The target is the small subunit of acetolactate synthase.

Its sequence is: MGDPGTKELLSLEELEASGQMRTGRKHVLSILVENKPGVLTRIAGLFARRGFNIDTLTVGPTDDEHVSRVTLTVDGALHPIDQVTKQLHKLINVLKIRDLEPADTVTRELALFKVAADGVQRAEVLQLCEIFRGRVVDVTRRSIILEITGTTDKIESFESLLRPFGLVEMMRTGEIAISRGRGET

We start from this minibinder: QQEFRMYMNLIAEKDLTREEVIEKAKKYAKDKGFEIVDEKEVKVAKGIFKRNGKDENGYYVEGRVKIIQ

Backbone model:
Amino acid sequence: MGDPGTKELLSLEELEASGQMRTGRKHVLSILVENKPGVLTRIAGLFARRGFNIDTLTVGPTDDEHVSRVTLTVDGALHPIDQVTKQLHKLINVLKIRDLEPADTVTRELALFKVAADGVQRAEVLQLCEIFRGRVVDVTRRSIILEITGTTDKIESFESLLRPFGLVEMMRTGEIAISRGRGET
Amino acid sequence: QQEFRMYMNLIAEKDLTREEVIEKAKKYAKDKGFEIVDEKEVKVAKGIFKRNGKDENGYYVEGRVKIIQ
Repeated sequence: MGDPGTKELLSLEELEASGQMRTGRKHVLSILVENKPGVLTRIAGLFARRGFNIDTLTVGPTDDEHVSRVTLTVDGALHPIDQVTKQLHKLINVLKIRDLEPADTVTRELALFKVAADGVQRAEVLQLCEIFRGRVVDVTRRSIILEITGTTDKIESFESLLRPFGLVEMMRTGEIAISRGRGET
Repeated sequence: QQEFRMYMNLIAEKDLTREEVIEKAKKYAKDKGFEIVDEKEVKVAKGIFKRNGKDENGYYVEGRVKIIQ
């Protein structure tokens, strides 16, 4: 028979550990790397070996053709991320790596959704798009393409609601992030 | 080996076919240390990217990858 008083206090700790508290352990990292073989393998591998779950990795060009910017989202357990990032910053070809604090960071992703919709379904799809403050960017007799900009959660929520209406395909740019304020990210 | 979603924003100076974009993405990913798990699931869309104030054509590519051992 369990001890109700002790159990309830430990349950709050268990709730935090169970993931019901959810989103407080995600990290968004902004990483500048030289375009050399194996650089990102070392980065991704170290996070994975230290128990972080890699959610997404977005790689895009910068103004310097020899440099790429990587936006890495990781869902970590209780491991201190600072030690991992400090180790990685010492490695060759990592020019800058930052763990972006949510309060000091703006993140965005753009997604395009192609829907096979006509008649009544088209009206419902357009209403849903308007609710999410999206834009219609193409219309044909039998399809509509919608653009949604926002956080990953917003895009994934829209995808889920849109699927019953004949979602043909979806494309995502991947999440990018920039720090608030005057400083460079 | 952990699999995860990778987004590749690739600049291309000319229009490419889907197959050409996928081959470009595979080479790009492999150069970064990742292998695309399933080419059939790769998603491609044309994009416009700004670099040094100029619009450059390219592609958004999304695929599942794993780390090359």

Every structure and binding effect here is predicted by computation, and none is measured.

Our first step changes the binder's phenylalanine 4 to tyrosine. Modelled with the target, the variant seems a weaker binder. Phe4, on the first strand, rests against the target's Ile54 and Leu57, whereas with tyrosine no reliable complex emerges. Those greasy neighbours probably leave the added hydroxyl without a partner. The starting design remains our reference, meaning the best so far.

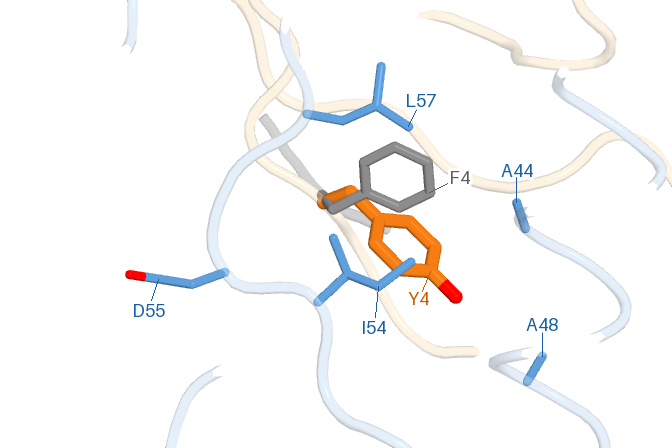
Binder phenylalanine 4 (gray) to tyrosine (orange), with target residues including Ile54 and Leu57 in blue. These views use one predicted model apiece and draw its polar contacts as dashes; the description keeps to bonds found in a majority of the models.

Next we change tyrosine 7 to serine, and the binder's predicted hold loosens. Tyr7 pairs its backbone with the target's Leu57 and Val59, lies against target residues Thr56, Thr58 and Arg172 through Gly174, and hydrogen-bonds to that arginine. With serine, the binder's placement becomes uncertain, suggesting that strand pairing needs the ring's broad contact too.

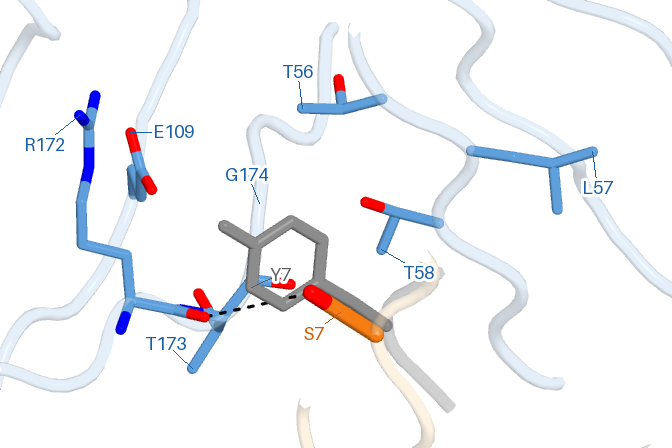
Binder tyrosine 7 to serine, with the target's Thr56, Thr58 and Arg172.

For lysine 43 to tryptophan, on the binder's third strand, predicted affinity falls relative to the reference. Lys43 leans on the target's Met171, while the variant has no dependable bound position. Perhaps this spot prefers a flexible chain with a water-friendly tip.

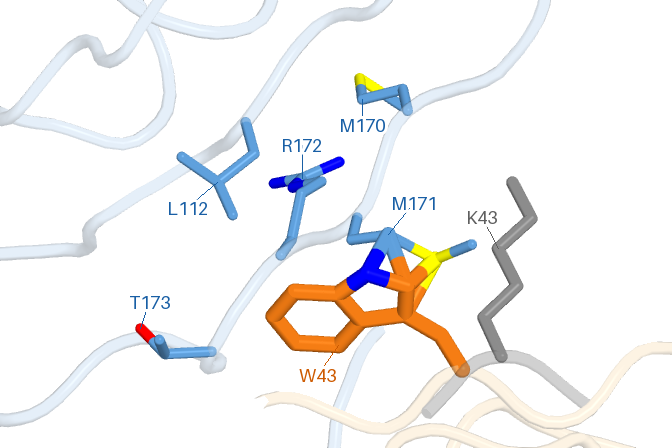
Binder lysine 43 to tryptophan, near the target's Met170, Met171 and Arg172.

According to the prediction, asparagine 52 to arginine makes the binder no better or worse at holding the target. This loop residue touches the target's Asp63 either way, trading a hydrogen bond from its own backbone for one to the aspartate's backbone. The positive charge brings no evident benefit, so asparagine stays.

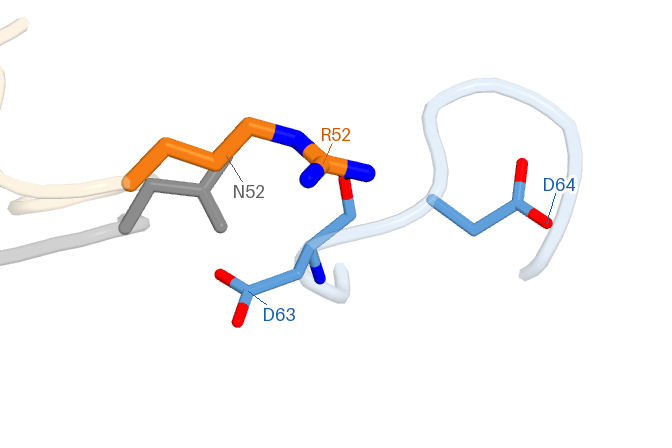
Binder asparagine 52 to arginine, beside the target's Asp63 and Asp64.

The tyrosine 60 to methionine variant, modelled in the complex, appears to bind more weakly. On the binder's fourth strand, Tyr60 sits against the target's Thr173. Methionine leaves the docking unresolved, possibly because a flexible chain cannot replace a flat, rigid ring.

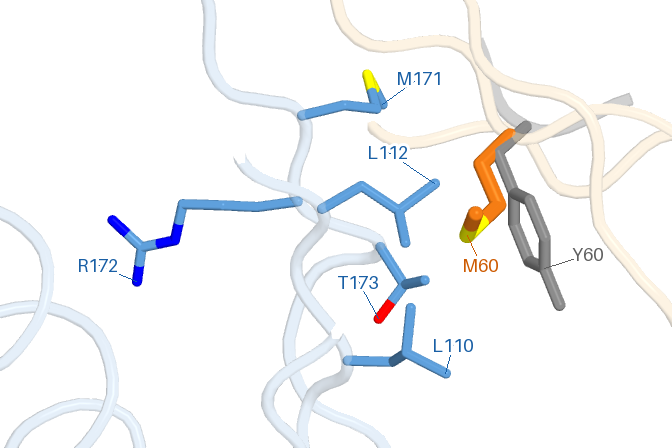
Binder tyrosine 60 to methionine, with the target's Met171, Arg172 and Thr173.

Now we change lysine 43 to leucine, and the binder's computed grip is looser. Where lysine meets the target's Met171, leucine gives no trustworthy arrangement to inspect. Two hydrophobic replacements of different sizes both lose ground, which hints that lysine's charge or flexibility matters.

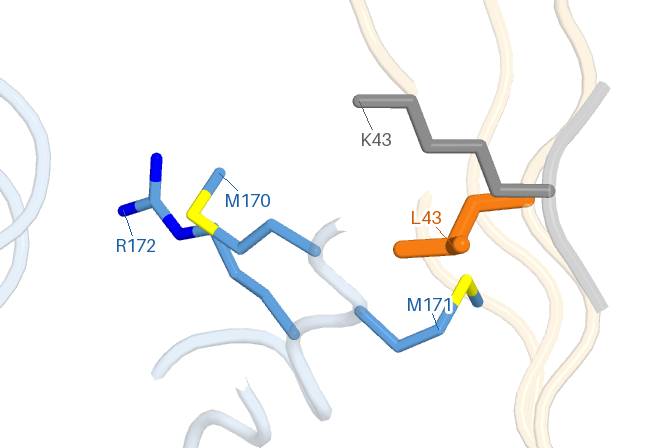
Binder lysine 43 to leucine, laid onto the reference pose near the target's Met171.

With the binder's tyrosine 7 changed to aspartate, expected affinity drops. Tyrosine's wide contact, including the target's Thr58 and Arg172, gives way to an uncertain complex. You might expect an acid to suit that arginine, but aspartate, like serine, is probably too small to cover this surface.

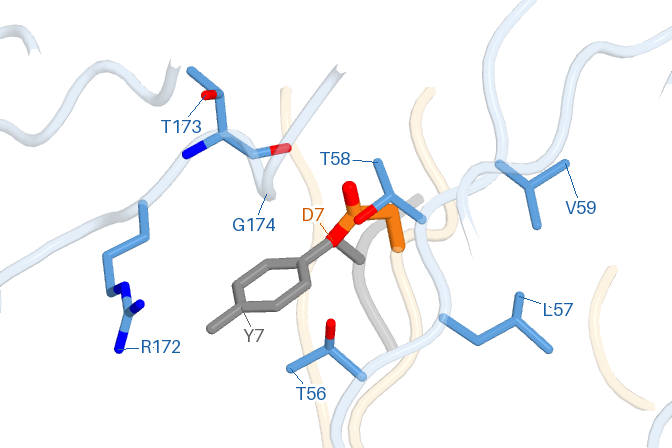
Binder tyrosine 7 to aspartate, overlaid on the reference pose with the target's Thr56, Thr58 and Arg172.

The prediction says that tyrosine 28 to phenylalanine makes the binder better at holding the target. Both rings reach from the binder's helix to the target's Val59, so the contacts alone don't explain the gain. Plausibly, a wholly nonpolar ring suits that valine better. This becomes the reference.

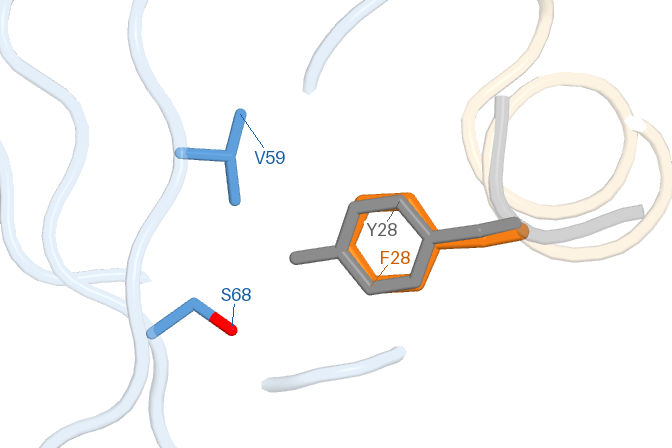
Binder tyrosine 28 to phenylalanine, with the target's Val59 and Ser68.

Modelled against the target, methionine 6 to leucine seems to weaken binding. Either side chain on the binder's first strand touches the target's Leu57, but in the variant, binder Arg5 comes close to target Arg172. Repulsion might contribute, or branched leucine may simply fit less well. We keep methionine.

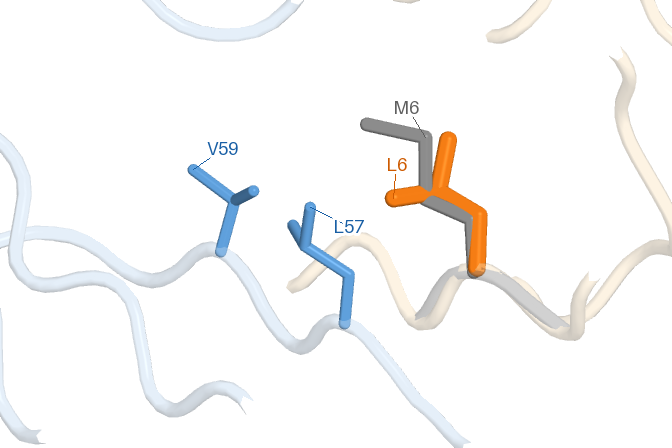
Binder methionine 6 to leucine, beside the target's Leu57 and Val59.

Change arginine 5 to tryptophan, and the binder's predicted hold slackens. The backbone pairing with the target's Leu57 survives, but the indole adds no contact, and binder Gln2 loses its hydrogen bond to the backbone of target Ile54. The bulky ring may disturb this end of the strand.

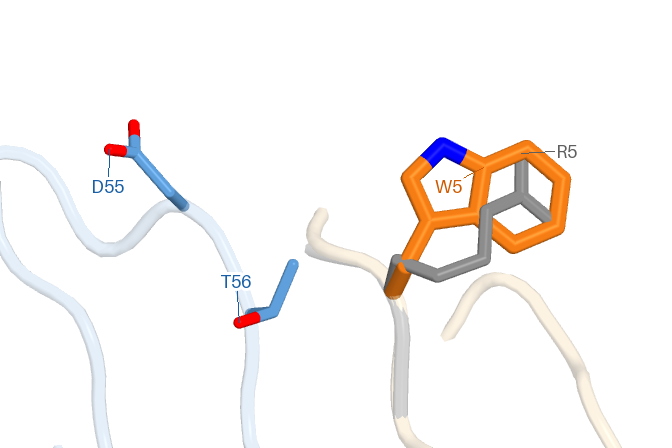
Binder arginine 5 to tryptophan, with the target's Asp55 and Thr56.

For glycine 33 to threonine, computed affinity falls far below the reference. Gly33, in the loop after the binder's helix, hydrogen-bonds through its backbone to the target's Thr41. The variant finds no convincing placement, perhaps because threonine crowds the target or resists a turn that glycine makes easily.

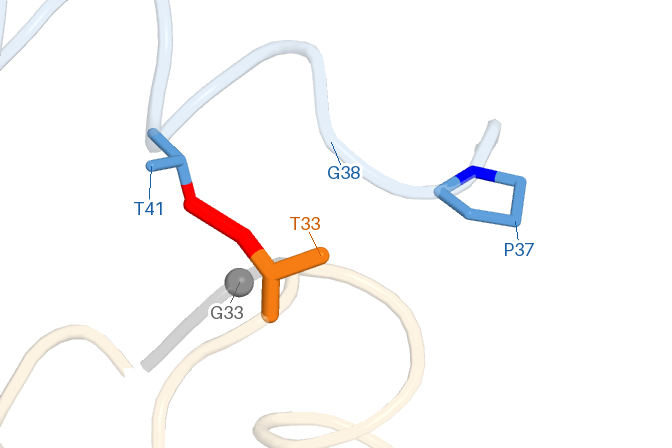
Binder glycine 33 to threonine, near the target's Pro37, Gly38 and Thr41.

By the prediction, asparagine 52 to lysine leaves the binder about as good at holding the target. Lysine still touches the target's Asp63 and bonds to it through the binder's backbone, but drops a hydrogen bond to the aspartate's backbone. The position looks tolerant, and the reference stands.

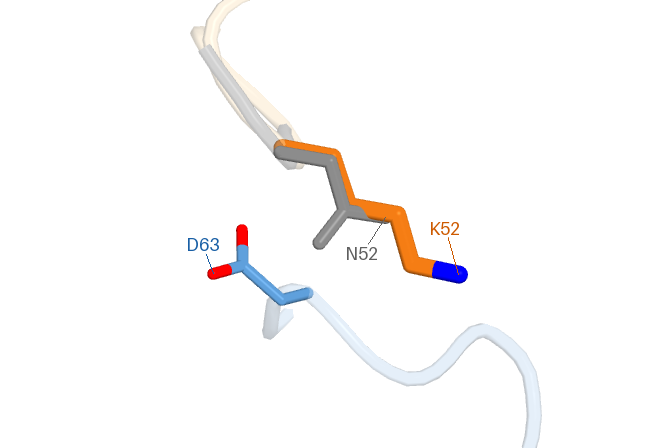
Binder asparagine 52 to lysine, beside the target's Asp63.

The phenylalanine 34 to lysine variant, modelled in the complex, looks a far weaker binder. From the binder's second strand, Phe34 nestles among the target's Leu40, Thr41, Ala44 and Leu57. Lysine yields no credible complex, likely because burying a charge in this mostly nonpolar patch is costly.

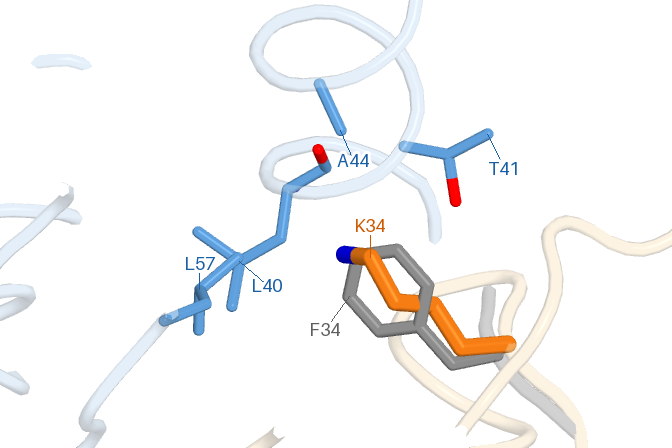
Binder phenylalanine 34 to lysine, placed on the reference pose with the target's Leu40, Thr41, Ala44 and Leu57.

We revisit phenylalanine 4 to tyrosine, now in the binder carrying Phe28, and the predicted hold is far looser. Again, packing against the target's Ile54 and Leu57 gives way to uncertain docking. The hydroxyl seems unwelcome in either background.

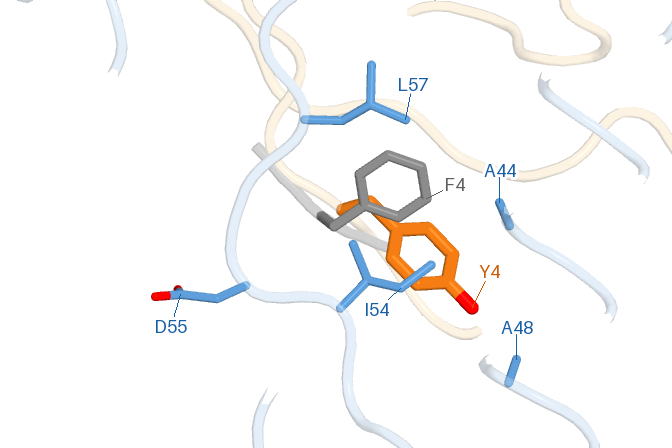
Binder phenylalanine 4 to tyrosine, laid onto the reference pose by the target's Ile54 and Leu57.

For phenylalanine 28 to glycine, expected affinity falls steeply. The binder loses the ring that meets the target's Val59 and can no longer be placed reliably. Glycine probably leaves a gap, and may also destabilize the helix.

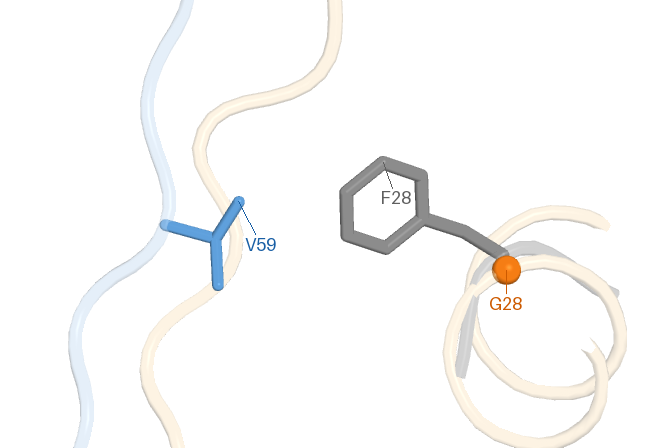
Binder phenylalanine 28 to glycine, with the target's Val59.

According to the prediction, leucine 10 to methionine improves the binder's hold. Neither side chain on this first strand keeps steady contact with the target. Elsewhere, binder Asn9 gains a hydrogen bond to the backbone of target Thr173, while binder Phe34 loses touch with target Thr41. The benefit is presumably indirect, perhaps through how the strand sits. Met10 joins Phe28 in the reference.

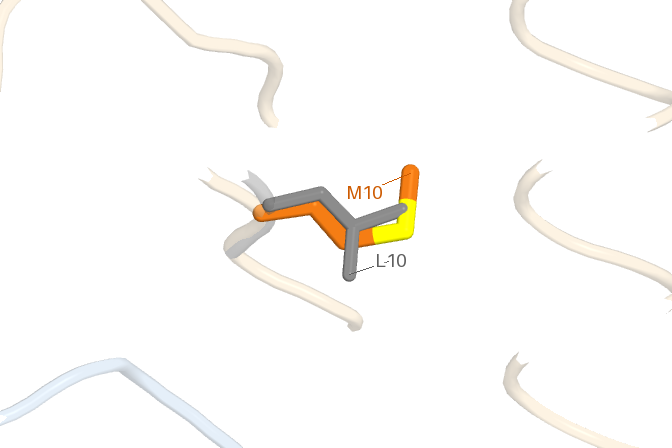
Binder leucine 10 to methionine, with no target residue near enough to draw.

Modelled with the target, the lysine 32 to glutamine variant seems a stronger binder. At the end of the binder's helix, lysine hydrogen-bonds to the target's Asn35 and Thr41 and touches its Leu40. Glutamine gives up the Asn35 bond and one Thr41 bond, keeping the backbone pairing with Thr41 and the Leu40 contact. It also meets the target's Pro37 and hydrogen-bonds to the target backbone at Lys36, Gly38, Val39 and Leu40. An amide both donates and accepts hydrogen bonds, which probably suits this spot where a loop enters a helix. Nearby, binder Phe28 now reaches target Leu40, and binder Phe34 trades target Leu57 for Thr41. We carry Gln32 forward.

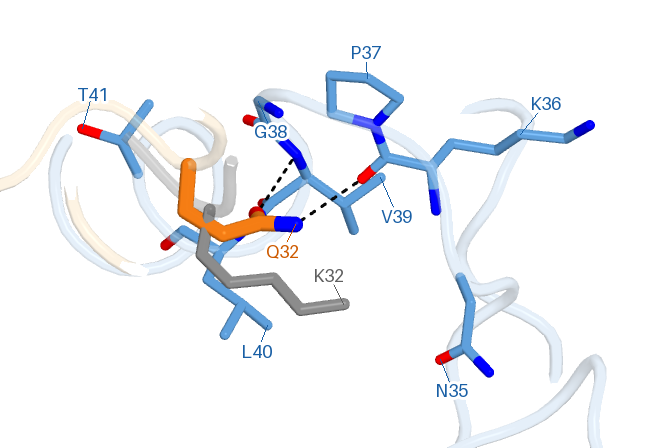
Binder lysine 32 to glutamine, with the target's Asn35 through Thr41.

Change glutamate 62 to alanine, and the binder's predicted hold is neither tighter nor looser. This fourth-strand residue still touches the target's Met171 but loses its hydrogen bond to the backbone of target Arg172. That bond apparently adds little on balance. The reference keeps glutamate.

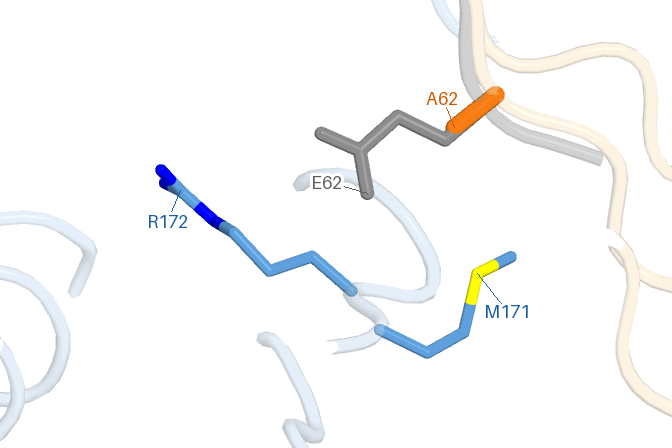
Binder glutamate 62 to alanine, beside the target's Met171 and Arg172.

The best design overall therefore combines tyrosine 28 to phenylalanine, leucine 10 to methionine and lysine 32 to glutamine. It is predicted to bind far better than the start, with a confidently modelled interface.

Its sequence is: QQEFRMYMNMIAEKDLTREEVIEKAKKFAKDQGFEIVDEKEVKVAKGIFKRNGKDENGYYVEGRVKIIQ

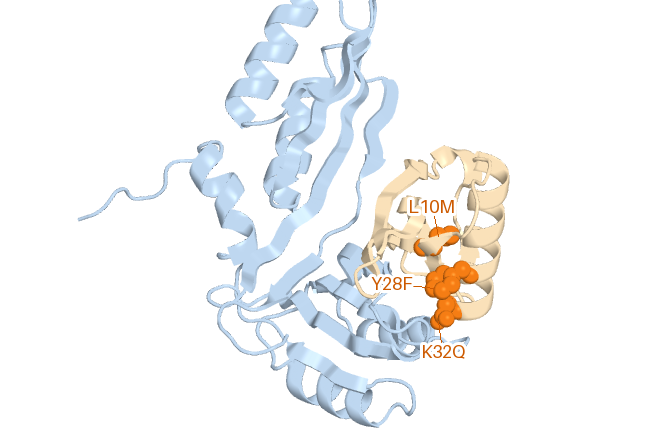
The whole final complex, with the target pale blue, the binder pale orange and the changed side chains as orange spheres.

So what does this target want? The predictions favor a binder strand whose backbone, at Arg5, Tyr7 and Asn9, pairs with the target's Leu57 and Val59. They favor nonpolar side chains, the binder's Phe4, Met6, Phe28 and Phe34, over the target's Leu40, Ala44, Ile54, Leu57 and Val59, and the rings of binder Tyr7 and Tyr60 around target Thr173. They also favor an amide at binder position 32 to meet the target's backbone, and methionine in a supporting role at 10. Binder positions 52 and 62 tolerate the replacements tried.

On the binder, the predictions argue against hydroxyls on the rings at 4 and 28, a positive charge at 34, and removing the rings at 7, 28 or 60. They also discourage tryptophan at 5, leucine at 6, threonine in place of Gly33, and hydrophobic replacements for Lys43.